The target is a 2OG-Fe(II) oxygenase from Henriciella.

Target sequence: MLGLFEMEVCFAVYPPGGFYDRHLDSFAGARNRVVSLVAYLNEDWEEARGGALAIWPEGAGESDAPAARIFPEPGGVVLMLSEAIPHAVEVTNEKRLGLAGWWRVNQSGMDRIDPLS

Starting minibinder sequence: MKELIIFLLRLILRLIEFIESMKKNKKFLRKLAKKIEREYDKHGELEVEIEFDEEDQKKFDEPLKILRKIGEELERIFNAIKILHEKFFKRKR

Folding the sequences together gives this model.
Amino acid sequence: MLGLFEMEVCFAVYPPGGFYDRHLDSFAGARNRVVSLVAYLNEDWEEARGGALAIWPEGAGESDAPAARIFPEPGGVVLMLSEAIPHAVEVTNEKRLGLAGWWRVNQSGMDRIDPLS
Amino acid sequence: MKELIIFLLRLILRLIEFIESMKKNKKFLRKLAKKIEREYDKHGELEVEIEFDEEDQKKFDEPLKILRKIGEELERIFNAIKILHEKFFKRKR
Repeated sequence: MLGLFEMEVCFAVYPPGGFYDRHLDSFAGARNRVVSLVAYLNEDWEEARGGALAIWPEGAGESDAPAARIFPEPGGVVLMLSEAIPHAVEVTNEKRLGLAGWWRVNQSGMDRIDPLS
Repeated sequence: MKELIIFLLRLILRLIEFIESMKKNKKFLRKLAKKIEREYDKHGELEVEIEFDEEDQKKFDEPLKILRKIGEELERIFNAIKILHEKFFKRKR
């Protein structure tokens, strides 16, 4: 079952005022299972700066509150099934930096998209 | 069941290893953050590509190797979950 697992990385930047509305990530190829990682590169972070990663359970209603909010603290790492788990980046009041990565778990080949914009 | 727990423990250990590998060279991390900011300031794009010289690329090689190992543990975890799902909830043909 183990195939060649390809990984792609890039760096993500959110300027002050930046955000990303609730969405599911989309990758090339049908029925791909993609795991996304973000590793936060900010030197410090406080909740007043905003910029939380908001996460909903699969199938959540449009007006449901997030199940979790994760602030981009230094050294924080998040792994997520970004094609199945709705998520958003809440508005940030300060520049927000991250390393983003992607894997296909059951198939080879993957295109880059923003898992945690 | 015991195999899934073992794989999850391995994943956690690999994540810790990755975090430590990124923190190992704080000068490199500060240099990287400055490069990311400069590229953003030049182009205004949310996703930024960074060109490393040979010295800096070597410092990033270890974290990348650990990310590949994380991918291997993820594959083991998903395969184990698939087997459990087929045994406990549904059988599909």

Every structure and binding outcome described here is predicted by computation, not measured.

The first variant carries the binder replacements Ile36→Thr + Leu74→Ala. Ile36, in helix 2, packs against target Phe11, and Leu74, in helix 3, against target Val35 and Trp103. The modelled interface deteriorates, so the starting design remains the parent. Thr36 reaches Phe11 and target Val13, but Ala74 only grazes Val35, and binder Leu67 loses its hydrogen bond to Trp103. Alanine is probably too short to cover this hydrophobic patch.

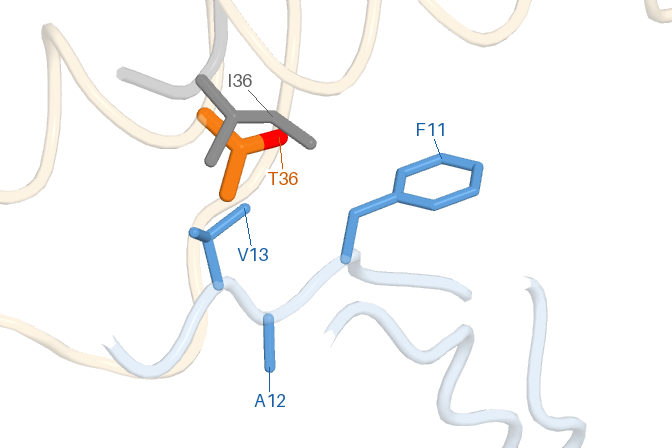
Ile36→Thr by target Phe11 and Val13, with the old binder overlaid on the new pose (old side chain gray, new orange, target blue). Throughout, dashed lines are the polar contacts of just the one model drawn; the text counts only contacts that most of the models share.

Asp41→Tyr + Phe78→Asp changes a helix 2 salt bridge to target Lys95 and a helix 3 ring lying on target Arg33 and Val35. The predicted effect is negative. Tyr41 finds no stable partner, while Asp78 pairs with Arg33. The new ion pair apparently cannot repay the loss of the old one and of the aromatic packing.

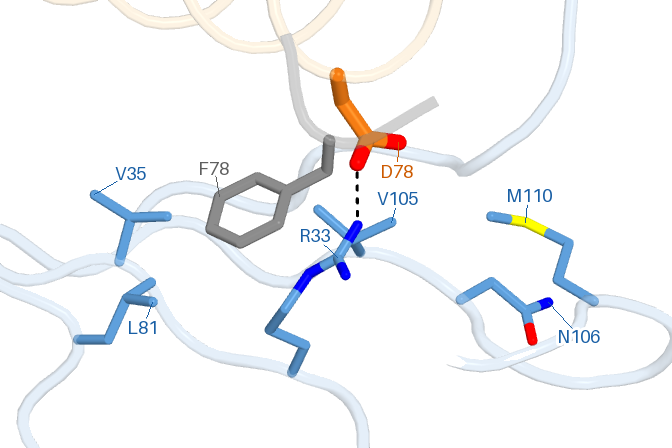
Phe78→Asp near target Arg33, Val35 and Val105.

Arg68→Tyr + Glu75→Phe lies in helix 3, where Arg68 brushes target Met7 and Glu75 rests on target Phe5. The modelled interface improves, and this variant becomes the parent. Tyr68 packs on Phe5 and Met7, and Phe75 on target Leu4 and Val105. Aromatic rings likely suit this nonpolar surface better than charges do, though their separate contributions are unknown.

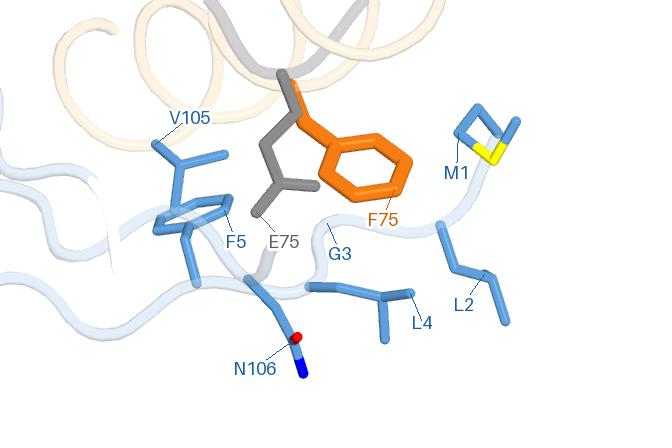
Glu75→Phe near target Leu4, Phe5 and Val105.

In Leu29→Tyr + Phe52→Ile + Lys82→Ala, loop residue Phe52 starts against target Phe11. Leu29 only skims target Leu41, and Lys82 target Gly109 and Met110. The result is a large predicted loss. Tyr29 reaches Phe11 and target Leu99, while Ile52 and Ala82 make no lasting contact. The pose shifts, and binder Leu46 and Val48 lose their backbone hydrogen bonds to the target. The bulky tyrosine may be displacing the loop.

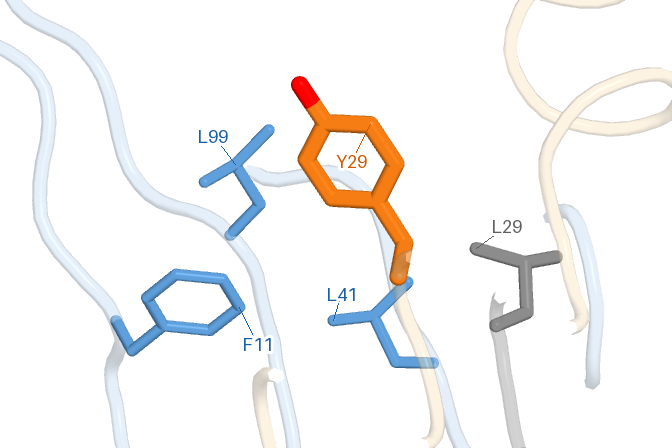
Leu29→Tyr near target Phe11, Leu41 and Leu99.

Leu15→Arg + Phe75→Lys replaces a helix 1 leucine lightly touching target Val77 and Leu79, and the ring on target Leu4 and Val105. This is expected to hurt badly. No reliable pose emerges, so new contacts cannot be read. Placing positive charges against hydrophobic surfaces is a plausible cause.

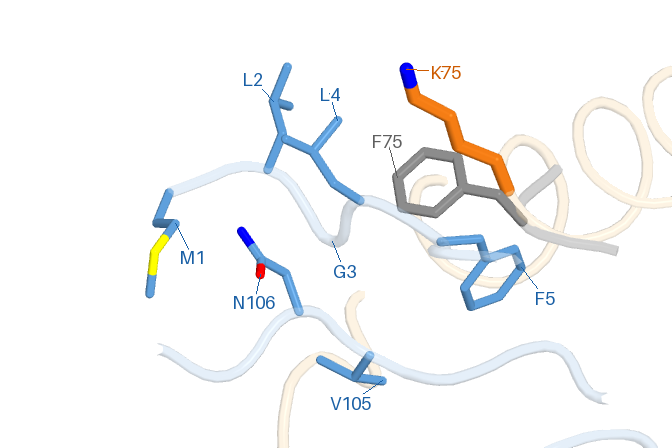
Phe75→Lys with target Leu4, Phe5 and Val105.

Leu32→Val + Ala33→Leu alters neighbors in helix 2: Leu32 sits on target Phe11, and Ala33 just reaches target Leu97. The variant is expected to be a much weaker binder. Both positions keep their partners, although binder Phe18 leaves target Val77 and binder Val48 leaves Phe11. The local contacts do not explain so large a drop.

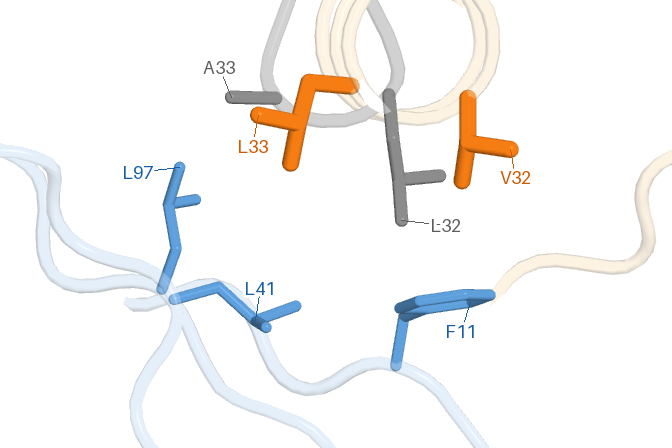
Leu32→Val + Ala33→Leu near target Phe11, Leu41 and Leu97.

Next comes Tyr40→Phe + Leu46→Ile + Ile70→Asp. Tyr40 covers target Val13 and Pro15, loop residue Leu46 touches target Tyr14 and hydrogen-bonds to Val13 backbone to backbone, and Ile70 packs on target Trp103. The modelled interface deteriorates sharply, leaving no trustworthy pose. A carboxylate against Trp103 is the most obvious suspect, but the two conservative replacements may also contribute.

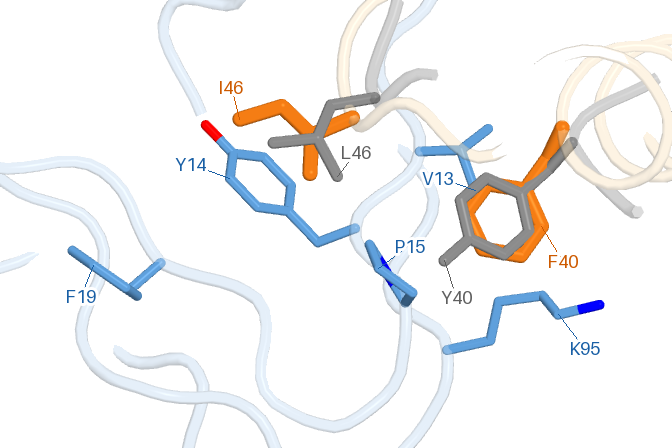
Leu46→Ile and Tyr40→Phe with target Val13, Tyr14 and Pro15.

Leu32→Ala + Ile70→Met changes the binder's contacts with target Phe11 and Trp103, respectively. It gives a predicted loss. Ala32 still touches Phe11, and Met70 adds target Leu79, but the pose moves, pulling binder Tyr68 off target Phe5 and binder Phe75 off target Val105. Alanine may be too small to hold helix 2 in place.

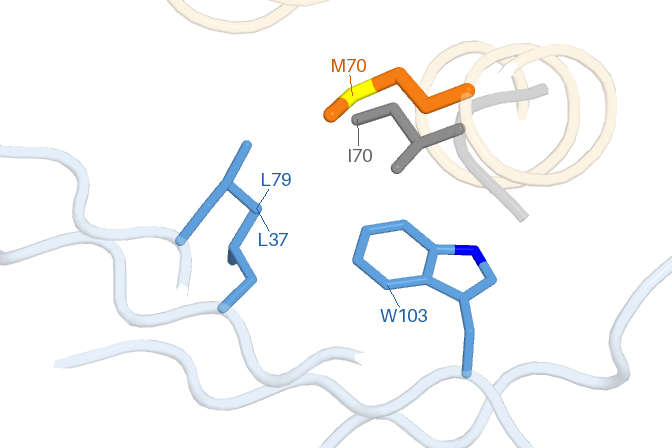
Ile70→Met near target Leu37, Leu79 and Trp103.

Ala33→Leu + Leu64→Tyr enlarges a residue at the fringe of target Leu97 and a helix 3 residue on target Met7 and Val9. The predicted effect is negative. Leu33 meets target Leu41, and Tyr64 keeps the same partners. As in the earlier Leu33 variant, binder Phe18 leaves target Val77 and binder Val48 leaves target Phe11, suggesting that bulk at 33 disturbs packing elsewhere.

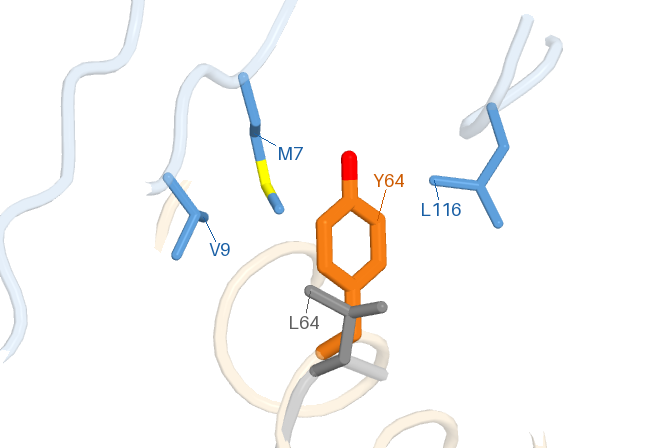
Leu64→Tyr near target Met7 and Val9.

In Met22→Leu + Val48→Pro + Leu74→Ile, Met22 has only a glancing contact with target Leu41. Val48 packs on target Phe11 and shares a backbone hydrogen bond with it, and Leu74 lies on target Val35 and Trp103. The combination is expected to help and becomes the parent. Leu22 grazes target Ala39, and Ile74 keeps the leucine's partners. Pro48 gives up the hydrogen bond but packs on Phe11 and target Val13, while binder Phe52 leaves Phe11. Proline may stiffen the loop usefully, though no replacement is tested alone.

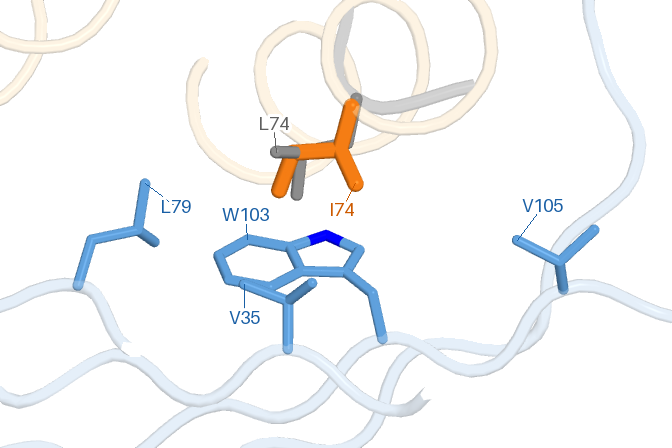
Leu74→Ile near target Val35 and Trp103.

Phe18→Leu + Ile19→Met + Ala33→Thr involves helix 1, where Phe18 covers target Ala39 and Val77, and Ile19 also meets Val77. Ala33 skims target Leu41 and Leu97. A large predicted loss follows. Leu18 trades Ala39 for target Leu37, Met19 adds target Gly75, and Thr33 packs on both leucines. These contacts offer no clear explanation, but losing the ring at 18 or crowding position 33 could be responsible.

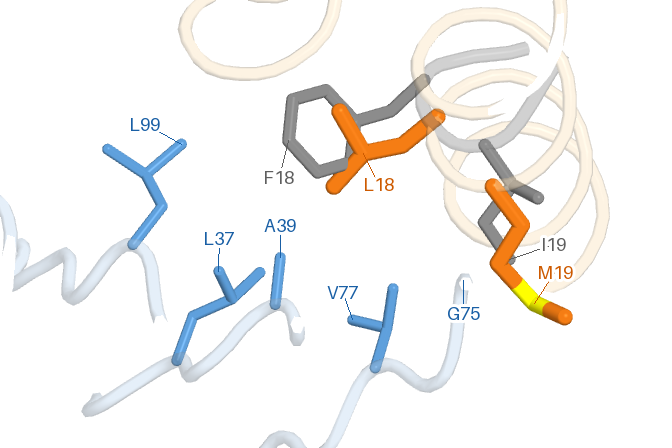
Phe18→Leu + Ile19→Met near target Leu37, Ala39 and Val77.

Ile70→Met + Lys82→Asp falls in helix 3, with Ile70 on target Trp103 and Lys82 on target Ile113. This variant is expected to be a stronger binder and is the new parent. Met70 spans target Leu37, Leu79 and Trp103, and Asp82 forms a salt bridge with target Arg33. Unlike Asp78, it gains this pairing without sacrificing a ring. Since Met70 also appears in an unfavorable variant with Ala32, its own contribution is uncertain.

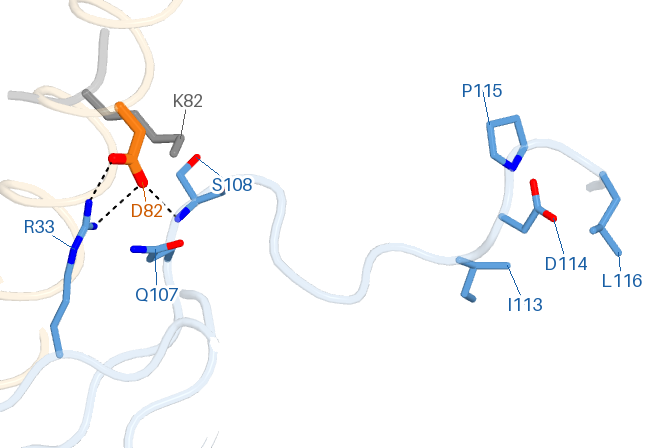
Lys82→Asp near target Arg33, Gln107 and Ile113.

Phe18→Leu + Ile36→Thr shrinks the ring now covering target Leu37, Ala39 and Val77, and the isoleucine on target Phe11. The predicted effect is strongly negative. Leu18 only brushes Leu37, Thr36 moves to target Val13 and Leu97, and binder Asp41 loses its salt bridge to target Lys95. Each replacement has now been part of two predicted losses, which suggests that these sites need their original hydrophobic bulk.

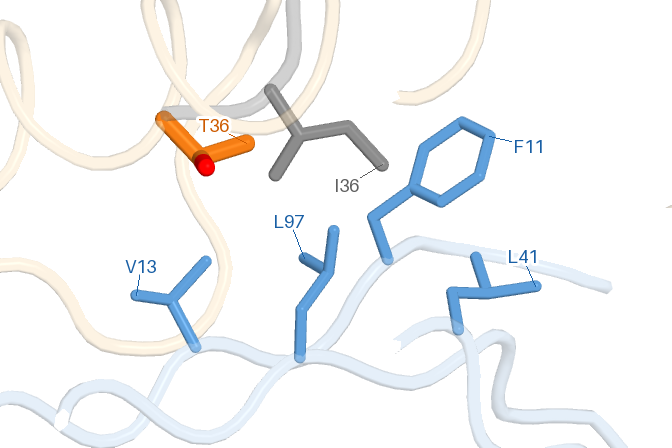
Ile36→Thr near target Phe11, Val13 and Leu97.

Tyr40→Asp + Glu45→Gln replaces the tyrosine on target Val13, Pro15 and Lys95, and a loop residue just within reach of Val13. The modelled interface deteriorates greatly. Neither new residue holds a target contact. The tyrosine is probably the costlier loss, since a short, charged aspartate cannot cover the same surface.

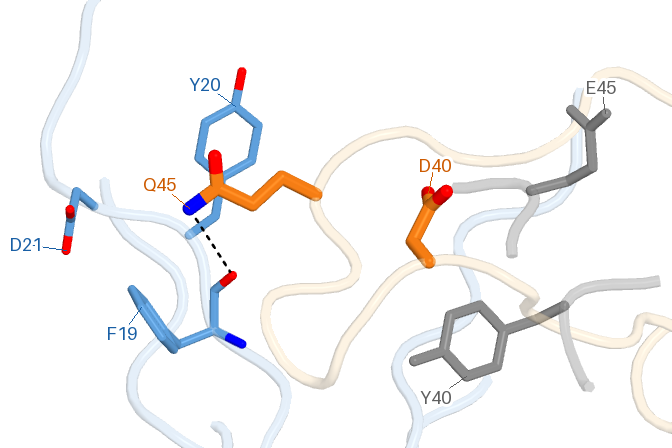
Tyr40→Asp + Glu45→Gln with target Phe19, Tyr20 and Asp21, the old binder overlaid on the new pose.

Leu32→Arg + Asp82→Glu changes the leucine on target Phe11 and the salt bridge to target Arg33. It is expected to hurt. Arg32 still lies on Phe11, but Glu82 only grazes Arg33 and target Gln107, and binder Phe18 leaves target Ala39 and Val77. The ion pair seems sensitive to side-chain length, and arginine likely fits poorly beside Phe11.

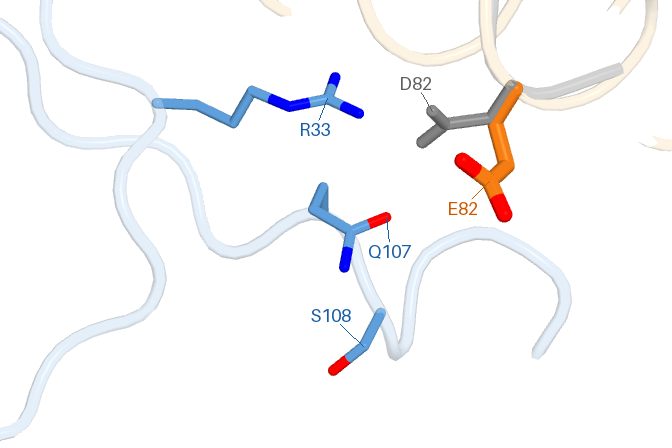
Asp82→Glu near target Arg33 and Gln107.

In Ile36→His + Leu46→Met, Ile36 starts on target Phe11, while Leu46 packs on target Pro15 and bonds to the backbone of target Val13. The outcome is a predicted loss. His36 stays on Phe11, but Met46 merely skims target Cys10, the backbone bond disappears and the pose shifts. A loosened loop or the more polar histidine could account for this.

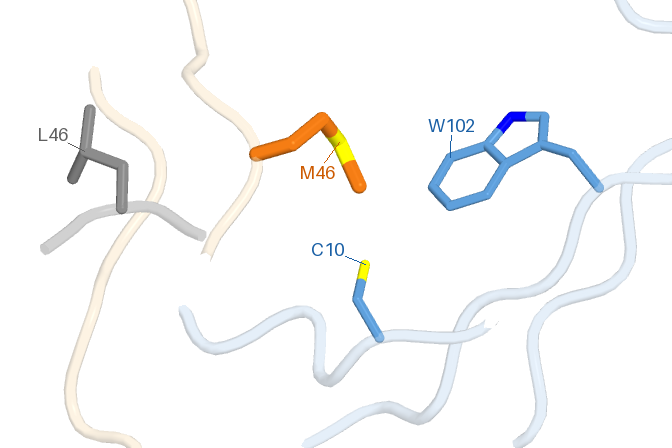
Leu46→Met near target Cys10 and Trp102, the old binder overlaid on the new pose.

The best design overall carries Met22→Leu + Val48→Pro + Arg68→Tyr + Ile70→Met + Leu74→Ile + Glu75→Phe + Lys82→Asp. Its interface is modelled with confidence, and it is expected to be a much stronger binder than the starting design.

Final sequence: MKELIIFLLRLILRLIEFIESLKKNKKFLRKLAKKIEREYDKHGELEPEIEFDEEDQKKFDEPLKILYKMGEEIFRIFNAIDILHEKFFKRKR

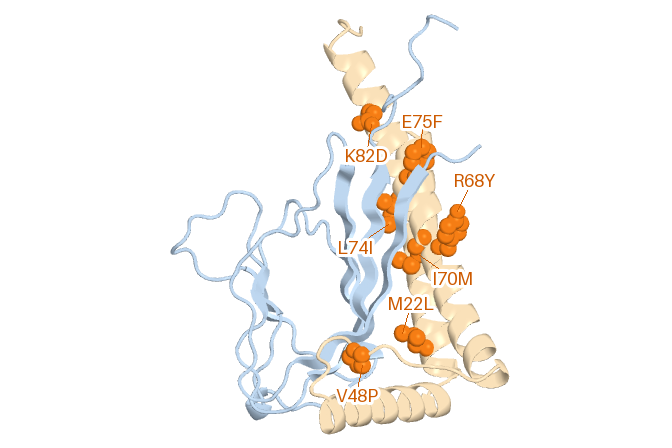
The final complex, with the target pale blue, the binder pale orange and side chains that differ from the start as orange spheres.

The predictions favor broad hydrophobic coverage of this target's strands, though the support comes from combined replacements. In binder helix 1, they favor Phe18 over target Leu37, Ala39 and Val77. Target Phe11 is best surrounded by nonpolar binder residues: Leu32, Ile36, Pro48, Ile50 and Phe60. Nearby, the favored binder keeps a small Ala33, Tyr40 over target Val13 and Pro15, and the Leu46 backbone bond to Val13.

Along helix 3, the predictions favor sizeable nonpolar side chains at 67, 70 and 74 around target Trp103, and aromatics at 68, 75 and 78 against the patch that includes target Phe5, Val35 and Val105. Binder aspartates at 41 and 82 suit target Lys95 and Arg33. The models disfavor charges on the hydrophobic patches, smaller side chains at 18, 32, 36 or 74, extra bulk at 29 or 33, and trading a packed ring for a salt bridge.